# Reading a Tyrosine-Centred Interface: A BON Domain and Its Minibinder

Two neighbouring tyrosines are the landmark of this site: large aromatic rings that also offer polar groups, so a partner can either pack against them or hydrogen-bond nearby. They belong to a BON domain protein from Planctomycetota, the target here. The binder is a 63-residue minibinder. Structures and outcomes alike are computed, not measured, so experiments could disagree with them.

Target sequence: MSLRPVSSGRRLTFPHMSSTTRELERLIHERITSRLGRRIRNLAVAVDRGVIHLAGQCSTYYSKQLAQHVVLGVVEDEVIDNEIEVSVPRTSSNPNY

Starting binder sequence: SEEEKEEYLQEAWEILQSSIAANGGKVLMADVQEVIDDLRAAGMPDLIPPLLRMVAEAEKRNQ

A model of the two together, with the target as the first chain:
């Protein structure tokens, strides 16, 4: 079994991203945090080739969709890939079973 | 400020609708409560009754 120090372990992380793209990522992150506070844990925003990727964890679908709505208020024509995970608190007394 | 309330209610409803759609059309109390909390924090608790009426109507359509 051989181990390779792969590209993710290199010291350079942004060889192909412009400073404008990083500024947009920071703006979006700030806007989501300003509106939602800490409702999304591990919030990550990445802009790649005109797609805005959202990641993180929250406990309601409303928080996930609210974050997307905030992004739509910042940008006009970008595609949003909303990968925020929703973990609804357990309701073990679900009557359907 | 009446224009702000109308826009806020419309936004809140649209976001809640997309939340319901994301959960297979099911309305979760946690989602509704979060909208209620946001309306109170925005100083617009008078928007809660009309929002809840919209939710109730949407639940009837899903039966």
């Amino acid at each position: 079994m051989s181990l390779r120090p792969v590209s993710s372990g290199r010291r350079l992380t942004f060889p192909h991203m412009s400073s404008t793209t990083r500024e947009l990522e920071r703006l979006i992150h700030e806007r989501i945090t300003s509106r939602l506070g800490r409702r999304i844990r591990n919030l990550a925003v990445a802009v790649d080739r005109g797609v805005i990727h959202l990641a993180g964890q929250c406990s309601t679908y409303y928080s996930k969709q609210l974050a997307q709505h905030v992004v739509l208020g910042v940008v006009e024509d970008e595609v949003i890939d909303n990968e925020i995970e929703v973990s609804v608190p357990r309701t073990s007394s679900n009557p359907n079973y | 400020s009446e224009e702000e309330k109308e826009e806020y209610l419309q936004e809140a409803w649209e976001i809640l609708q997309s939340s319901i759609a994301a959960n297979g059309g099911k309305v979760l109390m946690a989602d509704v409560q979060e909208v209620i909390d946001d309306l109170r924090a925005a100083g617009m608790p008078d928007l809660i009754p009309p929002l809840l009426r919209m939710v109730a109507e949407a639940e009837k359509r899903n039966q």

The tyrosines are the target's Tyr61 and Tyr62. In the starting model, the binder's helix 1 brings Ile15, Ser19 and Ala22 to this region, with Glu11 near the target's His69. A loop adds Asn23 and Leu28. Helix 2 contributes Asp31, Glu34, Val35 and Asp38, and both Glu34 and Asp38 form salt bridges with the target's Arg39. This design is the first reference. Each trial is compared with the current reference, which changes only when a variant is predicted to do better.

## Trial 1: positions 12 and 34

Q: Should I expect phenylalanine in place of Glu34, together with serine in place of Ala12, to boost predicted binding?

A: No, expect a large decline in the predictions; the reference stays. In helix 2, Glu34 has a salt bridge with the target's Arg39, hydrogen bonds to Thr60 and Ser63, and contact with Tyr62. Ala12, in helix 1, only grazes Tyr62. The variant has no reliable modelled placement, so its new contacts can't be read. Phenylalanine has no charge to offer Arg39, a likely problem, though the pair is tested together.

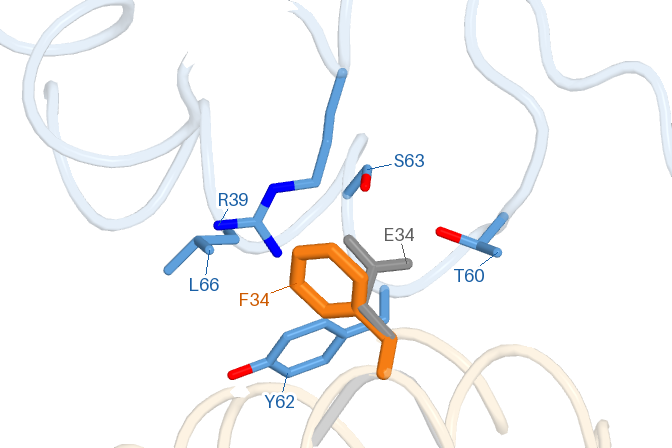
Phenylalanine in place of Glu34, laid onto the earlier design's pose, near target residues Arg39, Thr60, Tyr62, Ser63 and Leu66; old side chain gray, new one orange, target residues blue. In every panel, a dashed line is a polar contact in that particular model; some don't hold up in repeat predictions, and the text doesn't count them.

## Trial 2: position 11

Q: Is binding predicted to be impaired by arginine in place of Glu11?

A: No, it is predicted to be about the same, and the reference stays. Glu11 sits in helix 1 and packs against the target's His69. Arginine keeps only a light touch on that histidine. The reversed charge seems to cost little, perhaps because this contact contributes little to begin with.

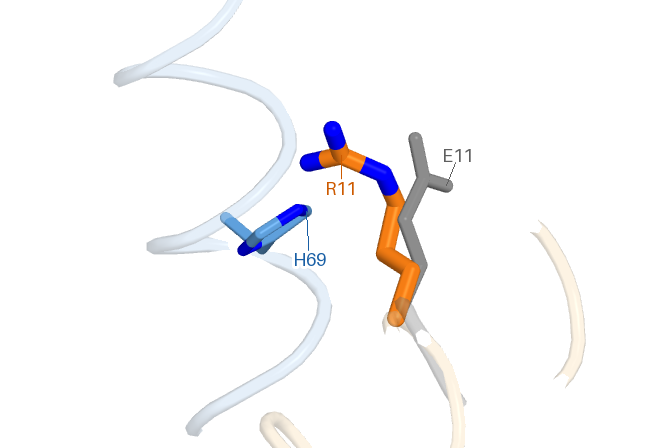
Arginine in place of Glu11, beside the target's His69.

## Trial 3: positions 19 and 34

Q: Indicate whether isoleucine in place of Ser19, with tyrosine in place of Glu34, raises, lowers or preserves predicted binding to the target.

A: It lowers it by a large margin in the predictions, so the reference stays. In helix 1, Ser19 hydrogen-bonds through its side chain to the backbone of the target's Tyr61 and Tyr62; isoleucine only packs on the two rings. In helix 2, Tyr34 keeps a hydrogen bond to Arg39 but loses the salt bridge and the bonds to Thr60 and Ser63. The binder also shifts: Leu16 gains contact with Tyr62, while Ser18 loses Gln65, and Ala22 and Asn23 lose Tyr61. The lost charge at position 34 may matter, but the two mutations can't be separated.

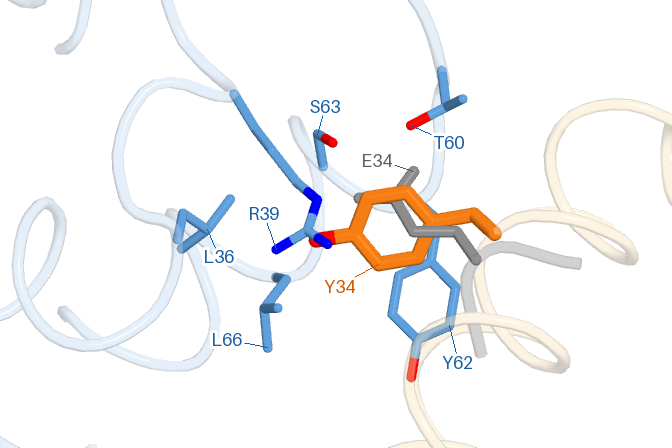
Tyrosine in place of Glu34, near target residues Leu36, Arg39, Thr60, Tyr62, Ser63 and Leu66.

## Trial 4: positions 18 and 19

Q: Does arginine in place of Ser18, combined with alanine in place of Ser19, weaken the predicted interaction between the binder and the target?

A: Yes, the interaction is predicted to weaken greatly, and the reference stays. Both residues are in helix 1. Ser18 packs on the target's Gln65, and Ser19 hydrogen-bonds to the backbone of Tyr61 and Tyr62. The model settles on no dependable arrangement for the variant. Arginine is far bulkier than serine and may not fit, but this trial alone can't say which mutation does the harm.

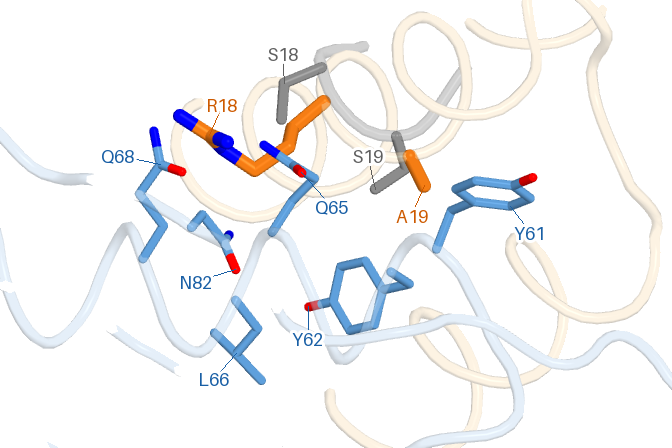
Arginine in place of Ser18 and alanine in place of Ser19, laid onto the earlier design's pose, near target residues Tyr61, Tyr62, Gln65, Leu66, Gln68 and Asn82.

## Trial 5: position 34

Q: Should I expect arginine in place of Glu34 to boost predicted binding?

A: No, expect a large decline in the predictions; the reference stays. This is a single mutation, so the loss belongs to position 34. Glutamate pairs with the target's Arg39 and hydrogen-bonds to Thr60 and Ser63. The likely trouble is like charge facing like: a positive arginine meets a positive arginine. No trustworthy pose remains to show where the new side chain goes.

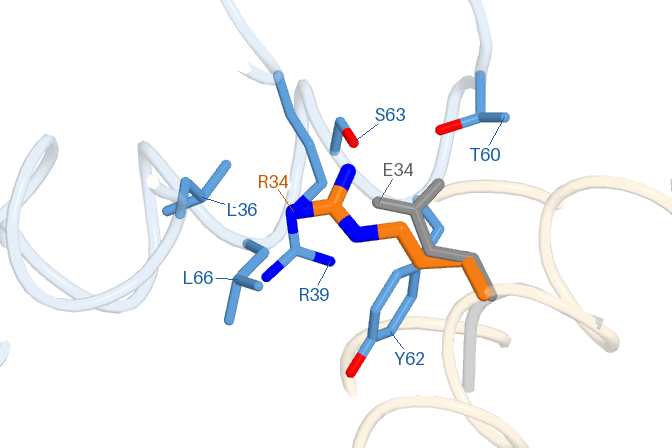
Arginine in place of Glu34, laid onto the earlier design's pose, near target residues Leu36, Arg39, Thr60, Tyr62, Ser63 and Leu66.

## Trial 6: position 19

Q: Is binding predicted to be impaired by alanine in place of Ser19?

A: Not at all; it is predicted to improve plainly, and this variant becomes the reference. Ser19's hydrogen bonds to the backbone of the target's Tyr61 and Tyr62 disappear, yet Ala19 now packs on both tyrosines, where serine packs only on Tyr61. A small, nonpolar side chain probably suits these aromatic neighbours. The result also recasts trial 4: alanine is favored alone, so the arginine at position 18 is the likely source of that decline.

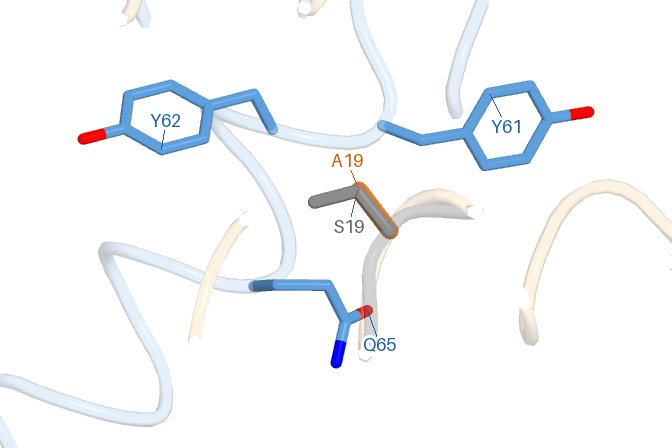
Alanine in place of Ser19, near target residues Tyr61, Tyr62 and Gln65.

## Trial 7: positions 22 and 35

Q: Indicate whether tryptophan in place of Ala22, with glutamine in place of Val35, raises, lowers or preserves predicted binding.

A: It lowers it greatly in the predictions, and the reference, now with Ala19, stays. At the end of helix 1, Ala22 packs on the target's Tyr61. Tryptophan keeps that contact and adds Lys64 and Gln65, including a hydrogen bond to Gln65. In helix 2, residue 35 still packs on Tyr62 after the change. The listed contacts therefore don't explain the loss; more contact is not always better. Neither mutation can be blamed alone.

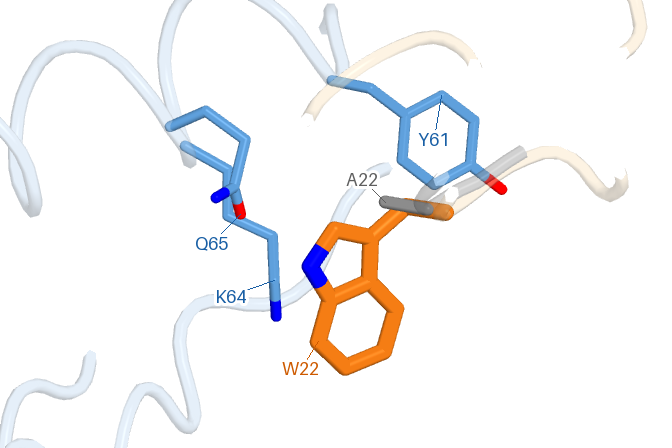
Tryptophan in place of Ala22, near target residues Tyr61, Lys64 and Gln65.

## Trial 8: positions 16 and 35

Q: Does methionine in place of Leu16, together with aspartate in place of Val35, weaken the predicted interaction?

A: Yes, it is predicted to weaken greatly, and the reference stays. Leu16, in helix 1, makes only slight contact with the target's Tyr62, while Val35, in helix 2, packs on that same ring. The variant yields no pose firm enough to interpret. A charged aspartate is a poor substitute for a nonpolar valine against an aromatic ring, which may be the cause, although methionine changes at the same time.

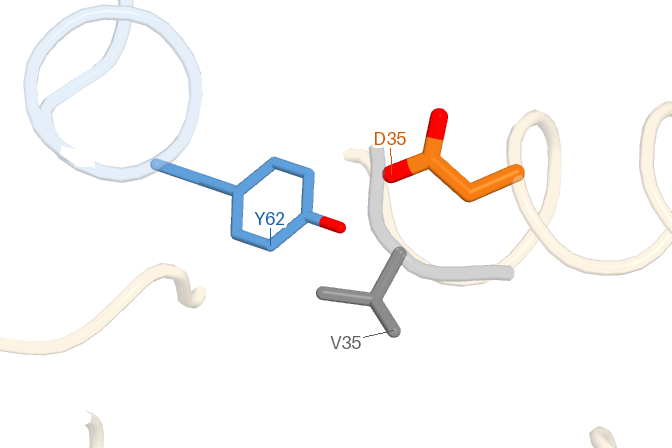
Aspartate in place of Val35, laid onto the earlier design's pose, near the target's Tyr62.

## Trial 9: positions 11 and 34

Q: Should I expect arginine in place of Glu11, with aspartate in place of Glu34, to boost predicted binding?

A: No, expect a large decline in the predictions; the reference stays. In the current reference, Glu11 hydrogen-bonds to the target's His69, and Glu34 hydrogen-bonds to Thr60 and Ser63 while packing on Thr60 and Tyr62. The variant's placement is too uncertain to read. Arginine at position 11 costs little in trial 2, so suspicion falls on aspartate, which keeps the charge but is shorter and may not reach. The pairing, and a changed reference, leave that unproven.

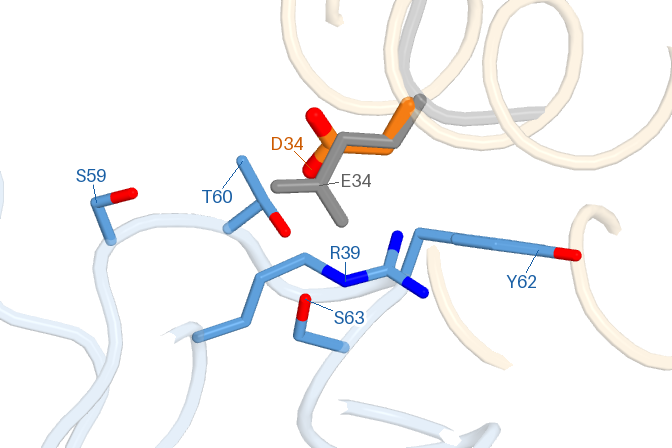
Aspartate in place of Glu34, laid onto the earlier design's pose, near target residues Arg39, Ser59, Thr60, Tyr62 and Ser63.

## Trial 10: positions 15 and 31

Q: Is binding predicted to be impaired by threonine in place of Ile15 and valine in place of Asp31?

A: Yes, strongly impaired in the predictions, and the reference stays. Ile15, in helix 1, packs on four target residues: Tyr62, Gln65, Leu66 and His69. Asp31, in helix 2, hydrogen-bonds through its side chain to the backbone of Tyr61 and Tyr62. The double variant has no convincing pose. The swaps trade away nonpolar bulk at one position and hydrogen-bonding ability at the other; either loss could matter, and this trial doesn't separate them.

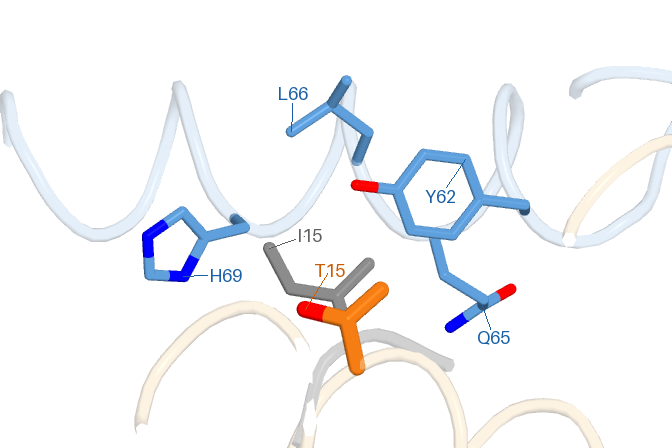
Threonine in place of Ile15, laid onto the earlier design's pose, near target residues Tyr62, Gln65, Leu66 and His69.

## Trial 11: position 16

Q: Indicate whether glutamine in place of Leu16 raises, lowers or preserves predicted binding to the target.

A: It lowers it greatly in the predictions, so the reference stays. Leucine grazes the target's Tyr62 from helix 1, and glutamine does the same. Elsewhere, Glu34 loses its packing on Thr60, and Asp38 loses a hydrogen bond to Tyr62. A polar side chain may be unwelcome here, but these modest contact changes don't fully account for so large a drop.

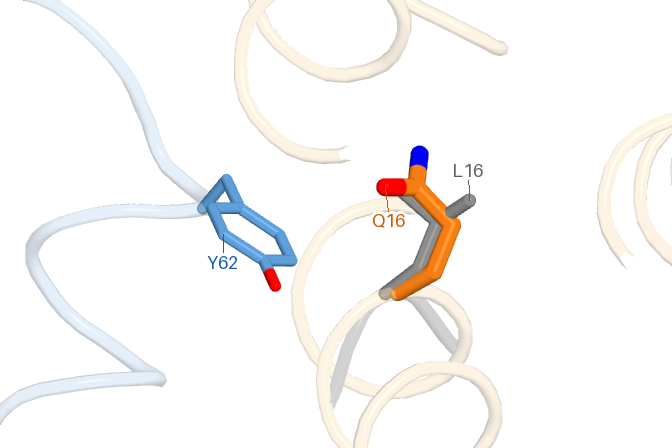
Glutamine in place of Leu16, near the target's Tyr62.

## Trial 12: positions 18 and 31

Q: Does asparagine in place of both Ser18 and Asp31 weaken the predicted interaction between the binder and the target?

A: Yes, it is predicted to weaken greatly, and the reference stays. Ser18 packs on the target's Gln65, and Asp31 hydrogen-bonds to the backbone of Tyr61 and Tyr62. No steady pose is available for comparison. Asparagine can still hydrogen-bond but lacks aspartate's negative charge, which may count at position 31; the larger side chain at position 18 remains an equally open explanation.

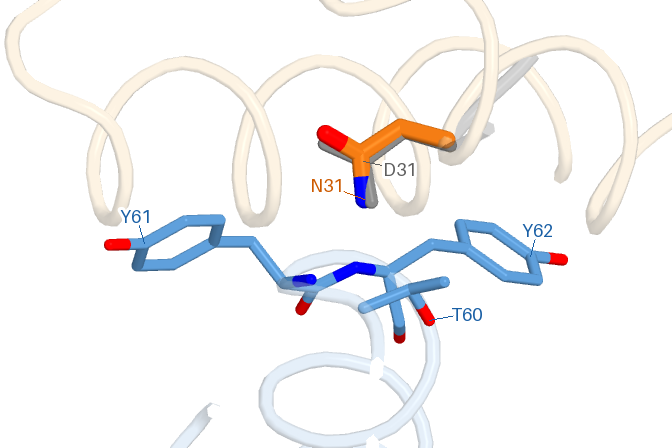
Asparagine in place of Asp31, laid onto the earlier design's pose, near target residues Thr60, Tyr61 and Tyr62.

## Trial 13: position 19

Q: Should I expect glutamine in place of Ala19 to boost predicted binding?

A: No, expect a large decline in the predictions; the reference stays. Ala19 packs snugly on the target's Tyr61 and Tyr62 from helix 1. Glutamine is longer and polar, and probably too large for the space alanine fills. The model gives no believable pose for it, so that remains an inference, but the single mutation ties the loss to this position.

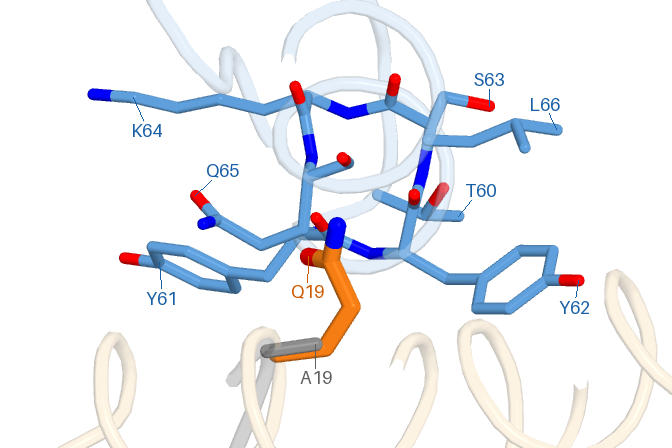
Glutamine in place of Ala19, laid onto the earlier design's pose, near target residues Thr60, Tyr61, Tyr62, Ser63, Lys64, Gln65 and Leu66.

## Trial 14: position 11

Q: Is binding predicted to be impaired by lysine in place of Glu11?

A: No, it is predicted to be about the same, and the reference stays. Glu11 hydrogen-bonds to and packs on the target's His69; lysine makes no lasting contact with the target. As with arginine in trial 2, losing this interaction appears to cost little, which suggests that it adds little in this reference.

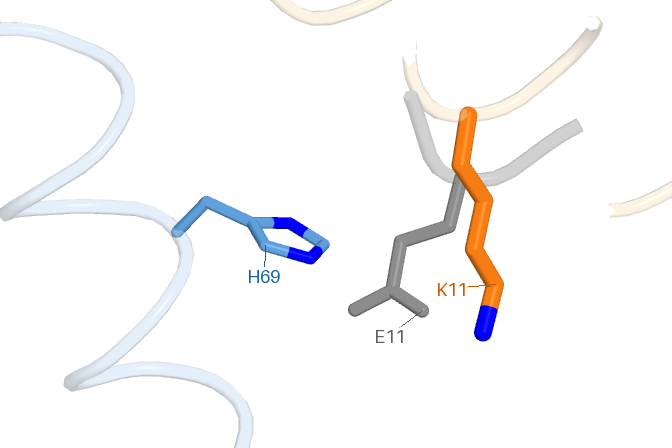
Lysine in place of Glu11, near the target's His69.

## Trial 15: position 31

Q: Indicate whether proline in place of Asp31 raises, lowers or preserves predicted binding.

A: It lowers it greatly in the predictions, and the reference stays. Asp31 hydrogen-bonds to the backbone of the target's Tyr61 and Tyr62 and packs on both. Proline's side chain can't form hydrogen bonds, a plausible reason for the loss. No dependable pose survives, but here position 31 changes alone, so the decline is tied to it.

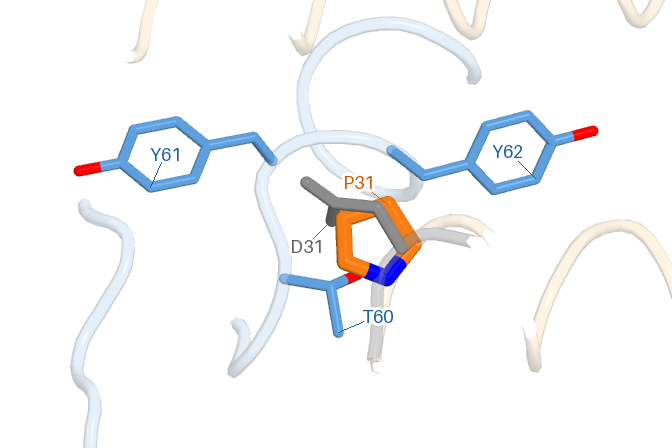
Proline in place of Asp31, laid onto the earlier design's pose, near target residues Thr60, Tyr61 and Tyr62.

## Trial 16: positions 11 and 19

Q: Does tryptophan in place of Glu11, with phenylalanine in place of Ala19, weaken the predicted interaction?

A: Yes, it is predicted to weaken greatly, and the reference stays. Glu11 bonds with the target's His69, and Ala19 packs on Tyr61 and Tyr62. The variant can't be placed with confidence. Phenylalanine is much larger than alanine and may crowd the tyrosines, as glutamine may in trial 13, but tryptophan could contribute too.

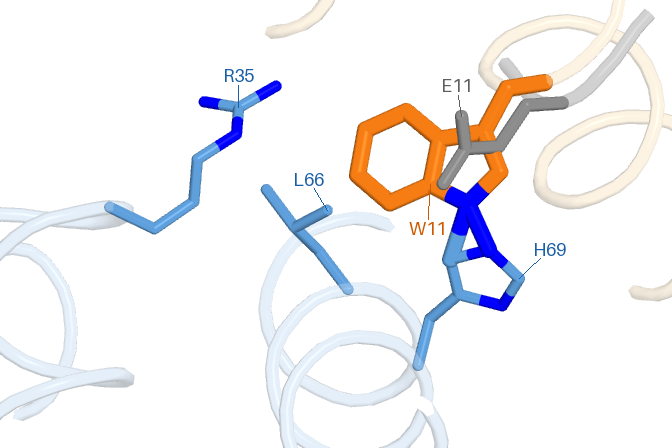
Tryptophan in place of Glu11, near target residues Arg35, Leu66 and His69.

## Trial 17: positions 15 and 28

Q: Should I expect leucine in place of Ile15, together with lysine in place of Leu28, to boost predicted binding?

A: No, expect a large decline in the predictions; the reference stays. Ile15 packs on the target's Tyr62, Gln65, Leu66 and His69, and Leu28, in the loop, packs on Tyr61. The variant's pose is unreliable. Leucine is as nonpolar as isoleucine, whereas lysine puts a charge where a nonpolar side chain meets an aromatic ring. That makes lysine the more obvious suspect, not a proven one.

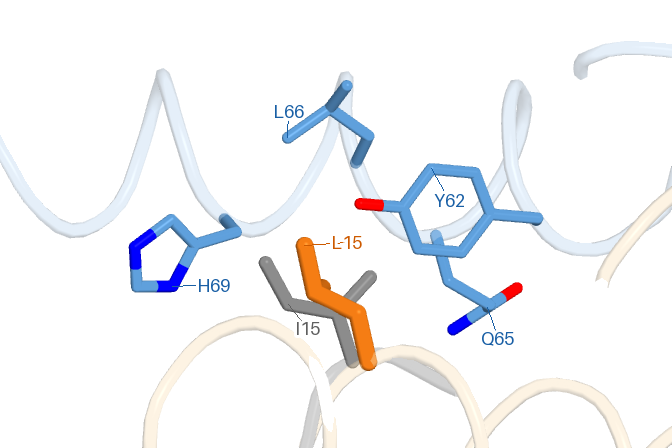
Leucine in place of Ile15, laid onto the earlier design's pose, near target residues Tyr62, Gln65, Leu66 and His69.

## Trial 18: positions 12 and 39

Q: Is binding predicted to be impaired by serine in place of Ala12 and phenylalanine in place of Leu39?

A: Not at all; it is predicted to improve plainly, and this variant becomes the reference. Residue 12 grazes the target's Tyr62 before and after, and residue 39, in helix 2, has no steady target contact either way. The changes appear elsewhere: Glu11 gains a salt bridge with Arg35, Ser18 gains a hydrogen bond to Gln65, and Asp38 loses one to Tyr62. How the mutations would cause this isn't clear from the contacts, and the credit can't be divided.

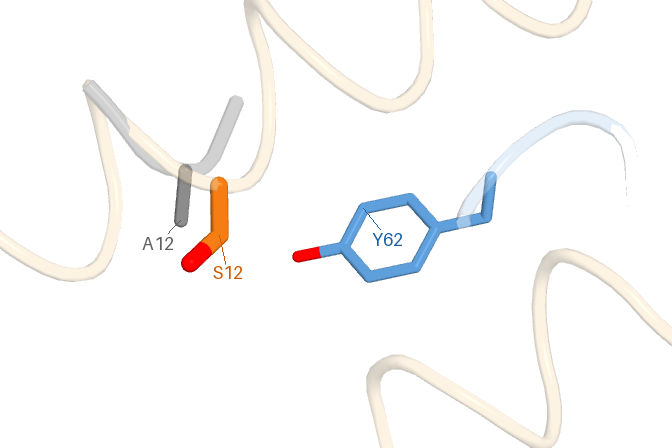
Serine in place of Ala12, near the target's Tyr62.

## Trial 19: positions 11 and 35

Q: Indicate whether tyrosine in place of Glu11, with isoleucine in place of Val35, raises, lowers or preserves predicted binding to the target.

A: It lowers it plainly in the predictions, so the reference stays. Glu11 now has a salt bridge with the target's Arg35 and a hydrogen bond to His69; tyrosine loses both, though it packs on Leu66 and His69. Ile35 still packs on Tyr62, while Leu16 loses its contact there. The missing charge opposite Arg35 is a reasonable explanation, but the mutations come as a pair.

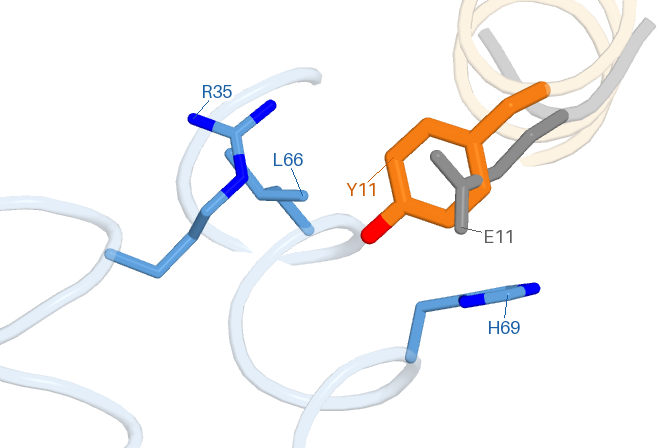
Tyrosine in place of Glu11, near target residues Arg35, Leu66 and His69.

## The resulting design

The best design overall is the one from trial 18, carrying Ser12, Ala19 and Phe39. It is predicted to be far better than the starting design, with a confidently modelled interface.

Final binder sequence: SEEEKEEYLQESWEILQSAIAANGGKVLMADVQEVIDDFRAAGMPDLIPPLLRMVAEAEKRNQ

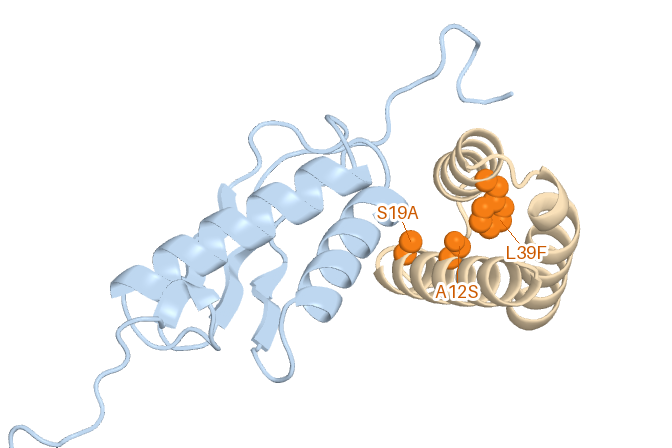
The whole final complex, with the target pale blue, the binder pale orange, and the side chains that differ from the start shown as orange spheres.

## What this target wants from a binder

The predictions favor a binder that fits closely around the target's Tyr61 and Tyr62 and places negative charge near its arginines.

Position 19 has the clearest lesson: a small, nonpolar alanine is favored over serine, and glutamine is strongly disfavored. The larger isoleucine and phenylalanine also appear in poor variants, though never alone. Position 34 favors glutamate, which can meet Arg39, Thr60 and Ser63. Arginine fails there by itself, and phenylalanine, tyrosine and aspartate all occur in declining pairs. Position 31 favors aspartate, whose side chain hydrogen-bonds to the backbone of both tyrosines; proline alone is costly.

Nonpolar side chains are the safer choice at positions 15, 16, 28 and 35. Only position 16 has direct support, from glutamine's large predicted loss; at the others, the evidence comes from paired mutations. Small residues at 18 and 22 also look prudent. Arginine at 18 undoes the gain seen with Ala19 alone, while the evidence on tryptophan at 22 is shared with a second change.

Position 11 is more forgiving: arginine and lysine are each predicted to be neutral. Both were tried before Glu11 gained its salt bridge with Arg35, however, so glutamate is the sensible choice in the final design. Asp38, which pairs with Arg39, is untested and best left alone. Ser12 and Phe39 are favored as a pair, for reasons the contacts leave open.

What to avoid, then, is bulk beside the tyrosines, positive charge facing Arg39, and polar groups in place of nonpolar packing. Extra contacts alone are no guarantee of a better predicted binder.